# Mutating an antibody Fv against the transcription inhibitor Gfh1

This site on Gfh1, a transcription inhibitor protein from Peptostreptococcaceae incertae sedis, posed a problem of mixed chemistry. Its strands and loops were crowded with carboxylates, but among them lay aliphatic side chains, tyrosines and a lysine. An antibody had to accommodate the charges while also covering the nonpolar surface between them.

Every structure and binding outcome described here was computed, and none was measured.

Target sequence, possibly a single domain of the protein: MISRDINNIDPEALIISILEEHMRNRIVTGCNVLLHDYKYDEQISYHIVDSHKADILENKISEVSPLGKALIGRKCGDEIEIDAPDGKEKYKILSWSR

Starting Fv: VH: QVQLLESGAELARPGASVKLSCKASGYTFTKFQMQWVRQRPGQGLEWIGAIVNKNSETRYSQKFKGKATLTADTSSSTASMQLSSLASEDSAVYYCARGRQVLRYWGQGTSVTVSS VL: DIQMTQSPSSLSASLGGKVTITCKANQDVGIFLAWYQHKPGKGPRLLIYYTSNLLSGISSRFSGSGSGRDYSFSISNLEPEDAATYYCLQNKDSLLTFGGGTKLEIK

Co-folded model of the target and the binder:
């Protein structure tokens, strides 16, 4: 038996829809992100993926890596700084796409 | 300054092996990959393969599987390529290049000549 | 594998002129297309990366454009030192592919 959700809007579903629209304007897992790397003065593109899909040779970074974590929830124009094993790294977010 | 210094020219007989080296300086070696490219006389550039310097993960062009073996020594910041079972068609100039996806810096090239 | 078809294979042009070289991929390579200059006795030199980004320190006489599978590279105001072989390189995935090259002669 299927309830007719059209006639009775579920408040939880509405909240989820609003949150989903808000998240479309921010970086999430699955995004391709173009960064300016200040240390090497160059642009670099990364694809943020689930941990088991990470692939250094294809520039696929884990969502739980230091850089992946720092990017999620950000938007164009943001600058981020991370502590990596080989020192601090600073980036500017230039663009991103899903 | 970023520099990639490749080992000197090699002269080898058919069936032999040679090991080419590429010493990196001026950057954090383990942050990058090393890519290898060759050019046979009168031919274009050919990609051979790549190695992640930190963990030695490799990818090879299908043409060079079994021919080339890539290694990296993080203590000396040196990437190496061994070419096995050399034949005359392996005579070429071999380049190393630093990359994370963009091959910005290149070595000067190492000439390998295979003669009977 | 992704294949790159580069044309023309050779080209002659006059000083101060403009040339355009093209690369066509057999599948979508997105932004992941670079252009290199190669002269005998030297390592290749990166000029353009991510389709249209001019590398810092490279003359603005060099430019790149394109998307999907079709890419172009141009040199304006040709100088004698522009005589070289030019290559496109795709790096969409971990299996890189060069175009066949374009030999540029300056008359």
């Amino acid at each position: 038996m299927i309830s007719r959700d059209i006639n009775n809007i579920d408040p939880e579903a509405l909240i989820i829809s609003i949150l989903e629209e808000h998240m479309r304007n921010r970086i999430v897992t699955g995004c391709n992100v173009l960064l300016h790397d200040y240390k090497y003065d160059e642009q670099i593109s990364y694809h943020i993926v689930d941990s088991h899909k990470a692939d250094i040779l294809e520039n696929k970074i884990s969502e739980v890596s230091p850089l992946g974590k720092a990017l999620i929830g950000r938007k164009c124009g943001d600058e981020i700084e991370i502590d990596a094993p080989d020192g601090k790294e600073k980036y500017k977010i230039l663009s991103w796409s899903r | 300054q970023v520099q990639l210094l490749e080992s000197g020219a090699e002269l080898a007989r058919p069936g032999a092996s040679v090991k080419l080296s590429c010493k990196a300086s001026g950057y954090t070696f383990t942050k990058f990959q090393m890519q290898w490219v060759r050019q046979r006389p009168g031919q274009g550039l050919e990609w051979i393969g790549a190695i992640v310097n930190k963990n030695s993960e490799t990818r090879y062009s299908q043409k060079f599987k079994g021919k080339a073996t890539l290694t990296a020594d993080t203590s000396s910041s040196t990437a190496s390529m061994q070419l096995s079972s050399l034949a005359s068609e392996d005579s070429a100039v071999y380049y190393c290049a630093r990359g994370r996806q963009v091959l910005r810096y290149w070595g000067q090239g190492t000439s390998v000549t295979v003669s009977s | 594998d992704i294949q790159m078809t580069q044309s023309p294979s050779s080209l002659s042009a006059s000083l101060g002129g403009k040339v355009t070289i093209t690369c066509k991929a057999n599948q979508d390579v997105g932004i992941f297309l670079a252009w290199y200059q190669h002269k005998p006795g030297k390592g290749p030199r990166l000029l353009i990366y991510y389709t249209s980004n001019l590398l810092s320190g490279i003359s603005s006489r060099f430019s790149g454009s394109g998307s999907g599978r079709d890419y172009s590279f141009s040199i304006s105001n040709l100088e004698p030192e522009d005589a070289a072989t030019y290559y496109c390189l795709q790096n969409k995935d971990s299996l890189l592919t060069f175009g066949g090259g374009t030999k540029l002669e300056i008359k």

Residues are numbered sequentially along each chain, with no antibody numbering scheme. Each mutant was compared with the parent sequence, meaning the best design up to that point.

## Heavy-chain K31D

Heavy-chain K31D was predicted to improve binding. In CDR-H1, the lysine had formed a salt bridge with target E89. The aspartate paired with target K39 instead, and it also hydrogen-bonded to target Y40 and rested against it. Engaging this loop apparently outweighed the cost of placing an acid near target D86 and E89. This mutant became the parent sequence.

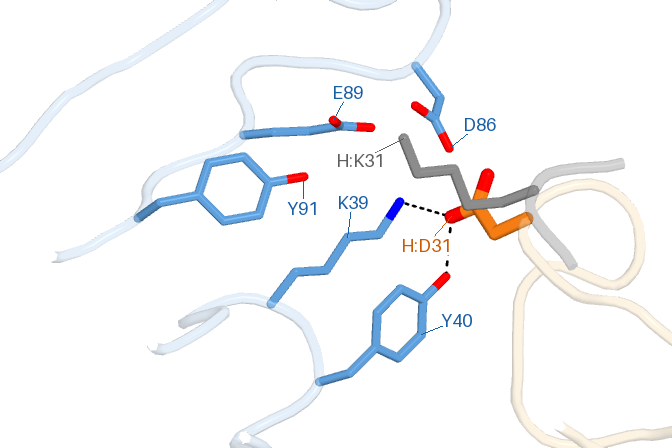
Heavy-chain K31D beside target K39, Y40, D86, E89 and Y91, with the old side chain gray, the new one orange and target residues blue. Each close-up shows one of several predicted models, with close polar atoms joined by dashes; a bond that most other predictions lack is treated as absent in the text.

## Heavy-chain V52Y + T58M

Predicted affinity held steady with heavy-chain V52Y + T58M, both in CDR-H2. The valine had lain against target I56 and L57, whereas the tyrosine kept only I56. Position 58 just grazed target L57 as either residue. Heavy-chain Q33 lost its hydrogen bond to the target I56 backbone, and light-chain S94 gained one to target E58. The extra bulk brought no evident benefit, and the pair was dropped.

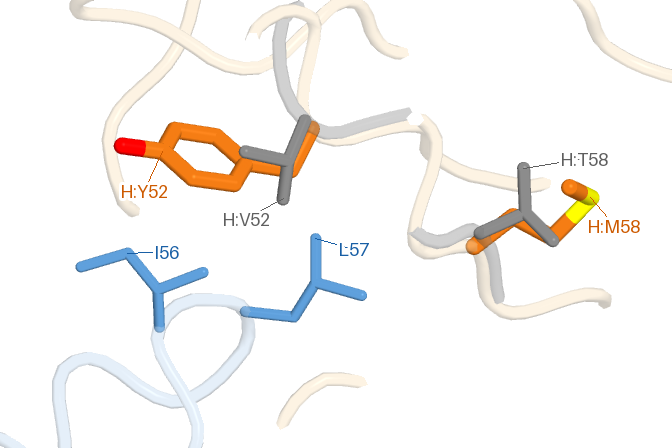
Heavy-chain V52Y + T58M with target I56 and L57.

## Light-chain F32Y

Light-chain F32Y left predicted affinity about the same. The added hydroxyl turned a CDR-L1 packing contact with target S45 into a hydrogen bond, and heavy-chain R59 picked up a salt bridge to target E58. A new hydrogen bond often just replaces one to water, which may explain the even result. The phenylalanine stayed.

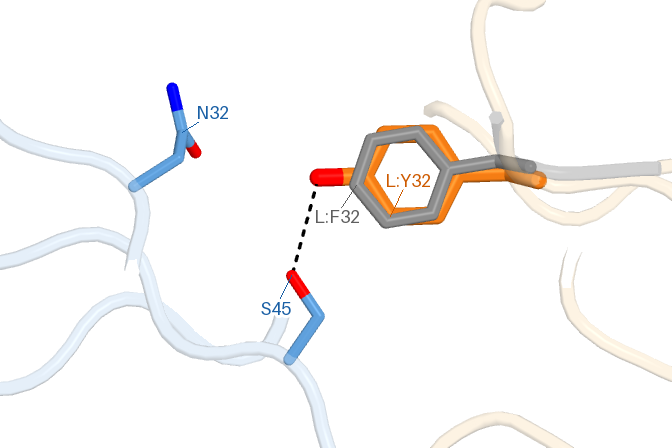
Light-chain F32Y with target N32 and S45.

## Light-chain Y50Q

With light-chain Y50Q, predicted affinity hardly moved. The CDR-L2 tyrosine had covered target L34, I44 and S45 and hydrogen-bonded to the S45 backbone, while the glutamine only brushed target L34 and Q43. Compensation seemed possible, since heavy-chain Q101 left target N59 to bond with the S45 backbone and light-chain S94 bonded to target E58. The mutation was not kept.

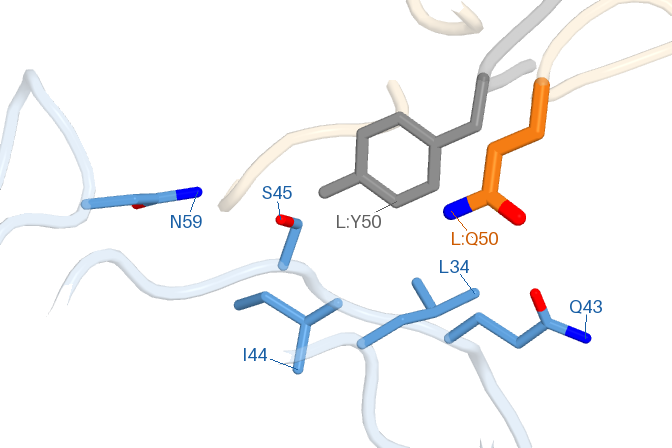
Light-chain Y50Q with target L34, Q43, I44, S45 and N59.

## Heavy-chain R59Y

Predicted affinity fell sharply with heavy-chain R59Y. Both side chains lay against target L57, but only the arginine could form the CDR-H2 salt bridge with target D55. Hydrogen bonds from heavy-chain Q33 to the target I56 backbone and from the heavy-chain R100 backbone to target N59 also disappeared. The positive charge probably helped anchor this whole acidic loop, and the arginine was retained.

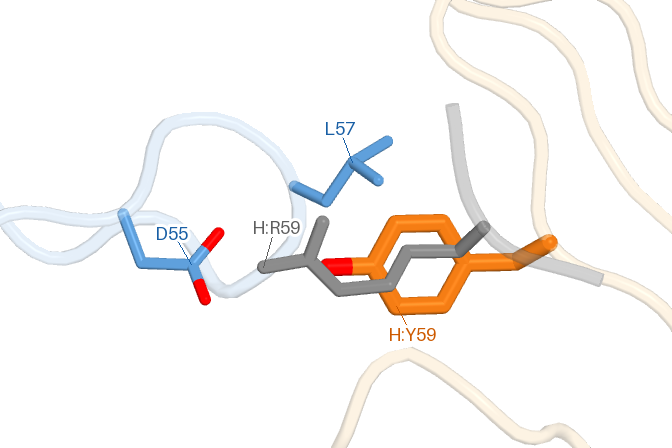
Heavy-chain R59Y with target D55 and L57.

## Heavy-chain F32L + light-chain Y49F

Combining heavy-chain F32L with light-chain Y49F gave much lower predicted affinity. The CDR-H1 leucine still touched target Y40. The framework phenylalanine still touched target Q43 but lacked the hydroxyl to bond with its backbone. Nearby, heavy-chain R100 lost its salt bridge to target E42, and heavy-chain R104 its bond to the target Y40 backbone. Either mutation could have been responsible, and neither was kept.

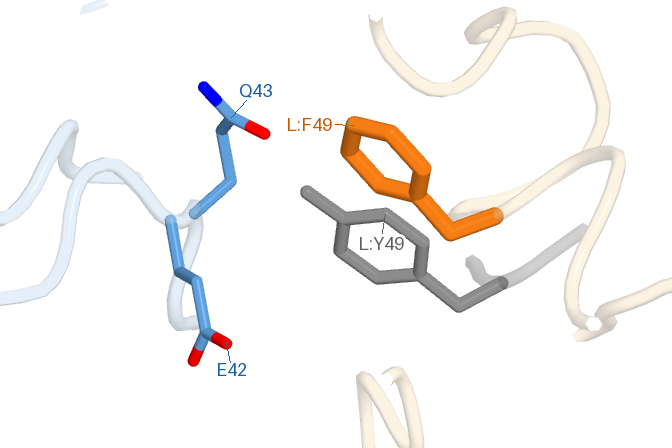
Light-chain Y49F with target E42 and Q43.

## Heavy-chain R104S + light-chain S94D

Heavy-chain R104S + light-chain S94D was predicted to impair binding severely. In the parent sequence, the CDR-H3 arginine had engaged target E42 and the Y40 backbone, and the CDR-L3 serine had sat against target L57 and E58. The mutant could not be placed reliably on the target, so its contacts were unknown. Removing a cation while adding an acid near target E58 plausibly hurt, and the pair was discarded.

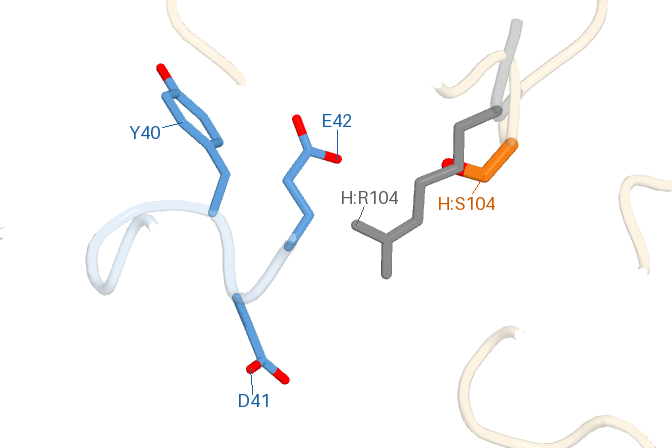
Heavy-chain R104S, laid onto the earlier design's pose, with target Y40, D41 and E42.

## Heavy-chain E57R + light-chain S94T

Predicted affinity was far lower for heavy-chain E57R + light-chain S94T. The CDR-H2 arginine turned an apparent repulsion with target D55 into a salt bridge, but gave up the glutamate's contact with target L57. The threonine touched the same residues as the serine. Farther off, heavy-chain R104 lost its bonds to target Y40 and E42, and light-chain Y49 its bond to the target Q43 backbone. A local gain may have come with a poorer overall fit, so the parent sequence stood.

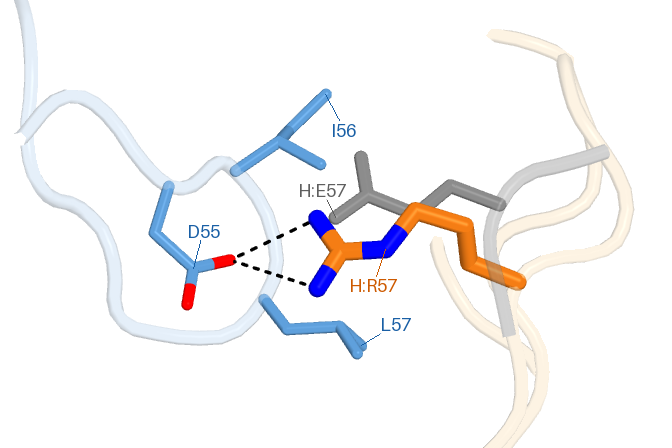
Heavy-chain E57R with target D55, I56 and L57.

## Heavy-chain F32Y

Heavy-chain F32Y caused a steep fall in predicted affinity. The ring stayed against target Y40, and its new hydroxyl bonded to target E42. However, heavy-chain R100 lost its salt bridges to target D37 and E42, along with its backbone bond to target N59. The hydroxyl may have competed with that arginine for the carboxylate. The mutation was set aside.

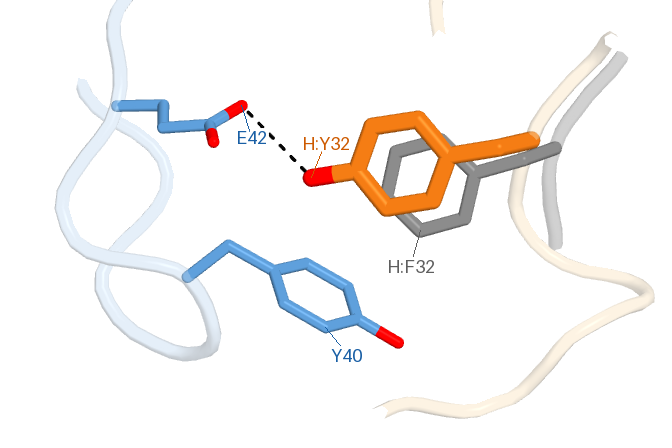
Heavy-chain F32Y with target Y40 and E42.

## Heavy-chain R100L

Predicted affinity fell with heavy-chain R100L. This CDR-H3 arginine had bridged target D37 and E42 while lying against I44. The leucine settled against target E58 and N59 instead. New polar contacts elsewhere, including a salt bridge from heavy-chain R59 to target E58, apparently could not make up for leaving the acidic patch. The arginine stayed.

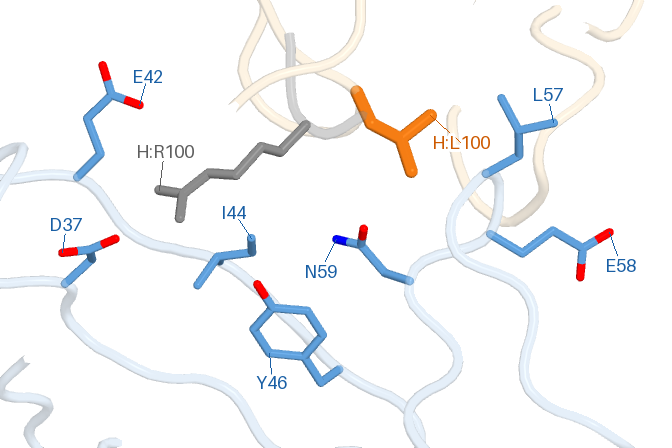
Heavy-chain R100L with target D37, E42, I44, Y46, L57, E58 and N59.

## Heavy-chain E57Y

Heavy-chain E57Y was predicted to impair binding. The tyrosine removed the negative charge near target D55 and preserved contact with target L57, so local chemistry did not explain the result. The losses lay elsewhere, in heavy-chain hydrogen bonds to target N59 and Y40 and in the contact of light-chain F32 with target S45. As with arginine here, a larger side chain may have shifted the fit. The glutamate remained.

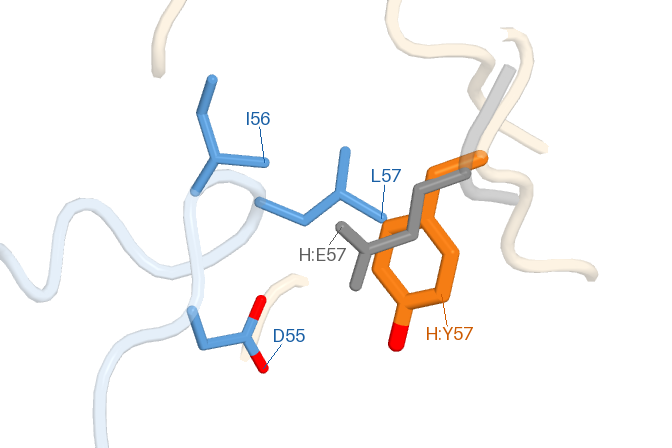
Heavy-chain E57Y with target D55, I56 and L57.

## Heavy-chain R100G

For heavy-chain R100G, predicted affinity was lower. Glycine made no lasting contact with the target, leaving target D37, E42 and I44 without the arginine. Hydrogen bonds to the target Y40 and Q43 backbones also went. Together with the leucine mutant, this suggested that the position needed both reach and positive charge. The parent sequence was unchanged.

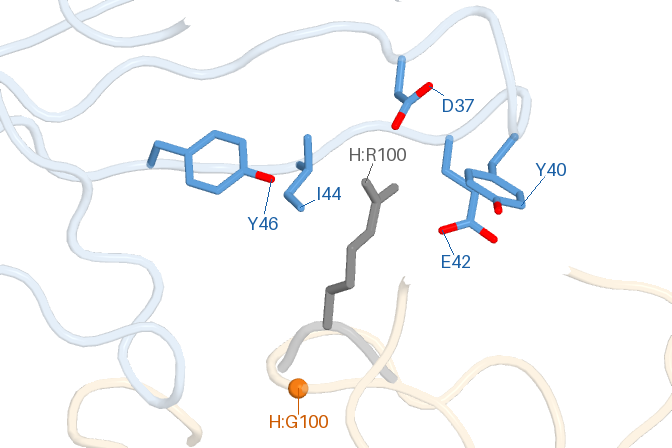
Heavy-chain R100G with target D37, Y40, E42, I44 and Y46.

## Heavy-chain R104H + light-chain N91V

Predicted affinity rose with heavy-chain R104H + light-chain N91V. The histidine simply rested against target E42, giving up the arginine's salt bridge and its bond to the target Y40 backbone. Light-chain position 91, in CDR-L3, had no persistent target contact before or after. Light-chain S94 gained a hydrogen bond to target E58, while heavy-chain Q101 lost one to target N59.

These contacts did not readily explain the gain. Heavy-chain R98 and R100 already paired with target E42, so another arginine may have been redundant, or the valine may have helped shape the loops. Neither mutation was tested alone, and both entered the parent sequence.

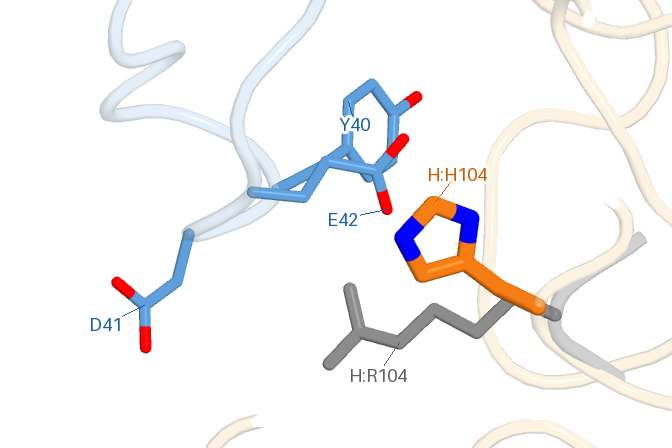
Heavy-chain R104H with target Y40, D41 and E42.

## Heavy-chain D31E + light-chain Y49R

Heavy-chain D31E + light-chain Y49R made little difference to predicted affinity. The glutamate reproduced the aspartate's contacts with target K39 and Y40, though it also approached target D86. The arginine stayed against target Q43 without the tyrosine's bond to its backbone. Elsewhere, new polar contacts with target E58 and S45 may have offset lost packing with target I44 and E42. The pair was not carried forward.

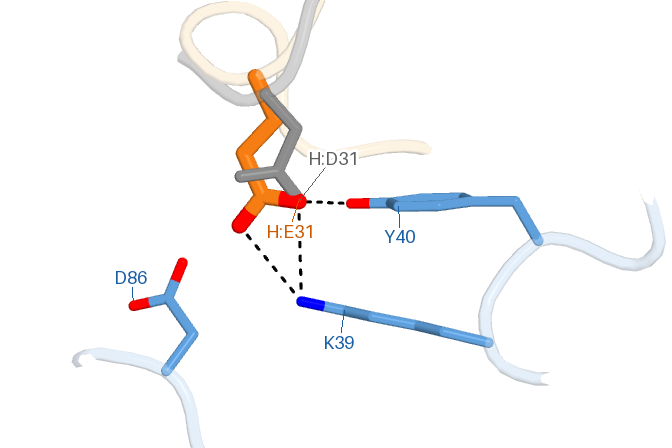
Heavy-chain D31E with target K39, Y40 and D86.

## Heavy-chain A50L + light-chain Y50Q

Predicted affinity fell a long way with heavy-chain A50L + light-chain Y50Q. The CDR-H2 leucine pressed against target L57, which the alanine had scarcely reached, while the glutamine retained only target Q43 among the tyrosine's partners. Heavy-chain Q33 lost contact with target L57, and heavy-chain R59 lost its salt bridge to target D55. Because light-chain Y50Q alone had been neutral, crowding by the leucine was the likelier cause, although that test used an earlier parent sequence. Both mutations were dropped.

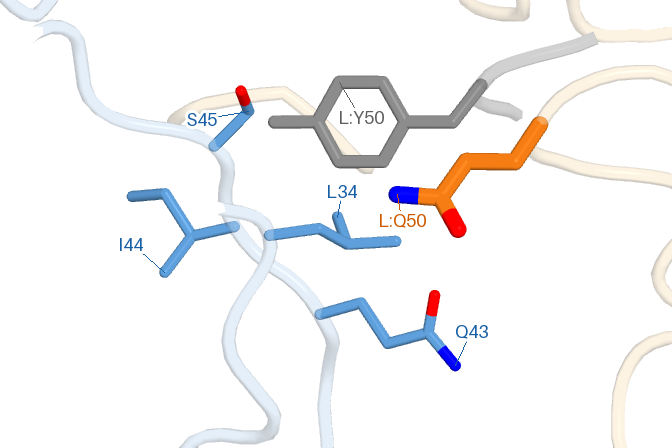
Light-chain Y50Q with target L34, Q43, I44 and S45.

## Heavy-chain T28G

After heavy-chain T28G, predicted affinity was essentially unchanged. The CDR-H1 threonine had only skimmed target K39, Y40 and D86, and the glycine formed a backbone hydrogen bond to target Y40. Added flexibility may have cancelled any benefit, and the threonine was kept.

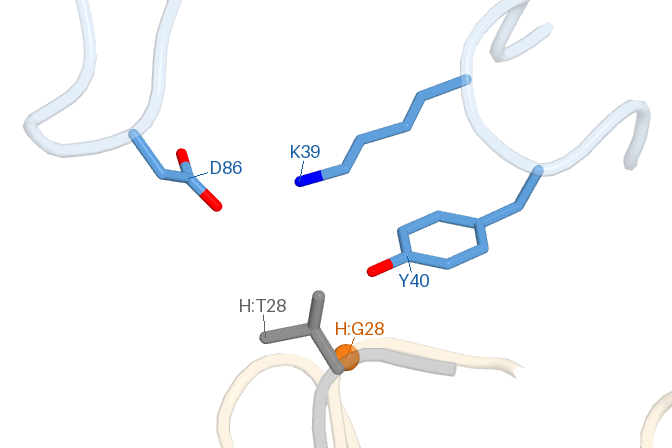
Heavy-chain T28G with target K39, Y40 and D86.

## The resulting design and what the predictions favored

The best design carried heavy-chain K31D + R104H and light-chain N91V. Its predicted affinity was higher than that of the starting Fv, and its interface was modelled with confidence.

Final Fv: VH: QVQLLESGAELARPGASVKLSCKASGYTFTDFQMQWVRQRPGQGLEWIGAIVNKNSETRYSQKFKGKATLTADTSSSTASMQLSSLASEDSAVYYCARGRQVLHYWGQGTSVTVSS VL: DIQMTQSPSSLSASLGGKVTITCKANQDVGIFLAWYQHKPGKGPRLLIYYTSNLLSGISSRFSGSGSGRDYSFSISNLEPEDAATYYCLQVKDSLLTFGGGTKLEIK

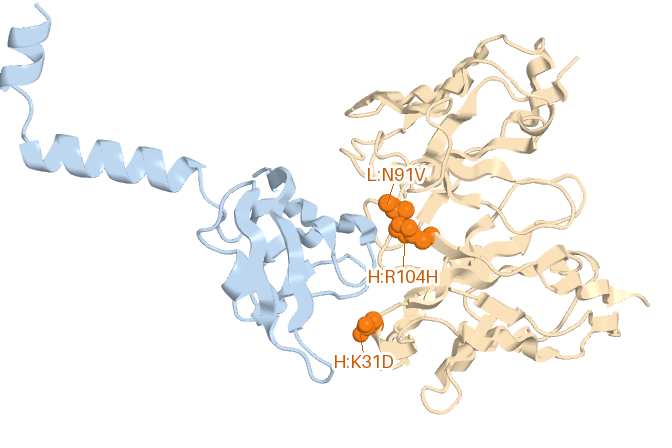
The whole final complex, with the target pale blue, the binder pale orange and side chains that differ from the start shown as orange spheres.

The predictions favored charges matched to their immediate neighbors. Heavy-chain R100 suited target D37 and E42, with heavy-chain R98 also pairing with E42, and heavy-chain R59 suited target D55. Heavy-chain position 31 did better with an acid facing target K39 and Y40. Histidine served at heavy-chain position 104, at least alongside light-chain V91.

Around those charges, the models favored heavy-chain F32 against target Y40, with heavy-chain Q33, V52 and a small residue at position 50 beside the target I56 and L57 loop. Light-chain F32, Y49 and Y50 covered the strand from target Q43 to S45, where some substitutions were tolerated.

The changes to avoid, by these predictions, were removing heavy-chain R59 or R100, adding a hydroxyl to heavy-chain F32, and replacing heavy-chain E57 with a bulkier residue despite its apparent charge mismatch. A new hydrogen bond or salt bridge was a poor bargain when established contacts elsewhere were given up for it.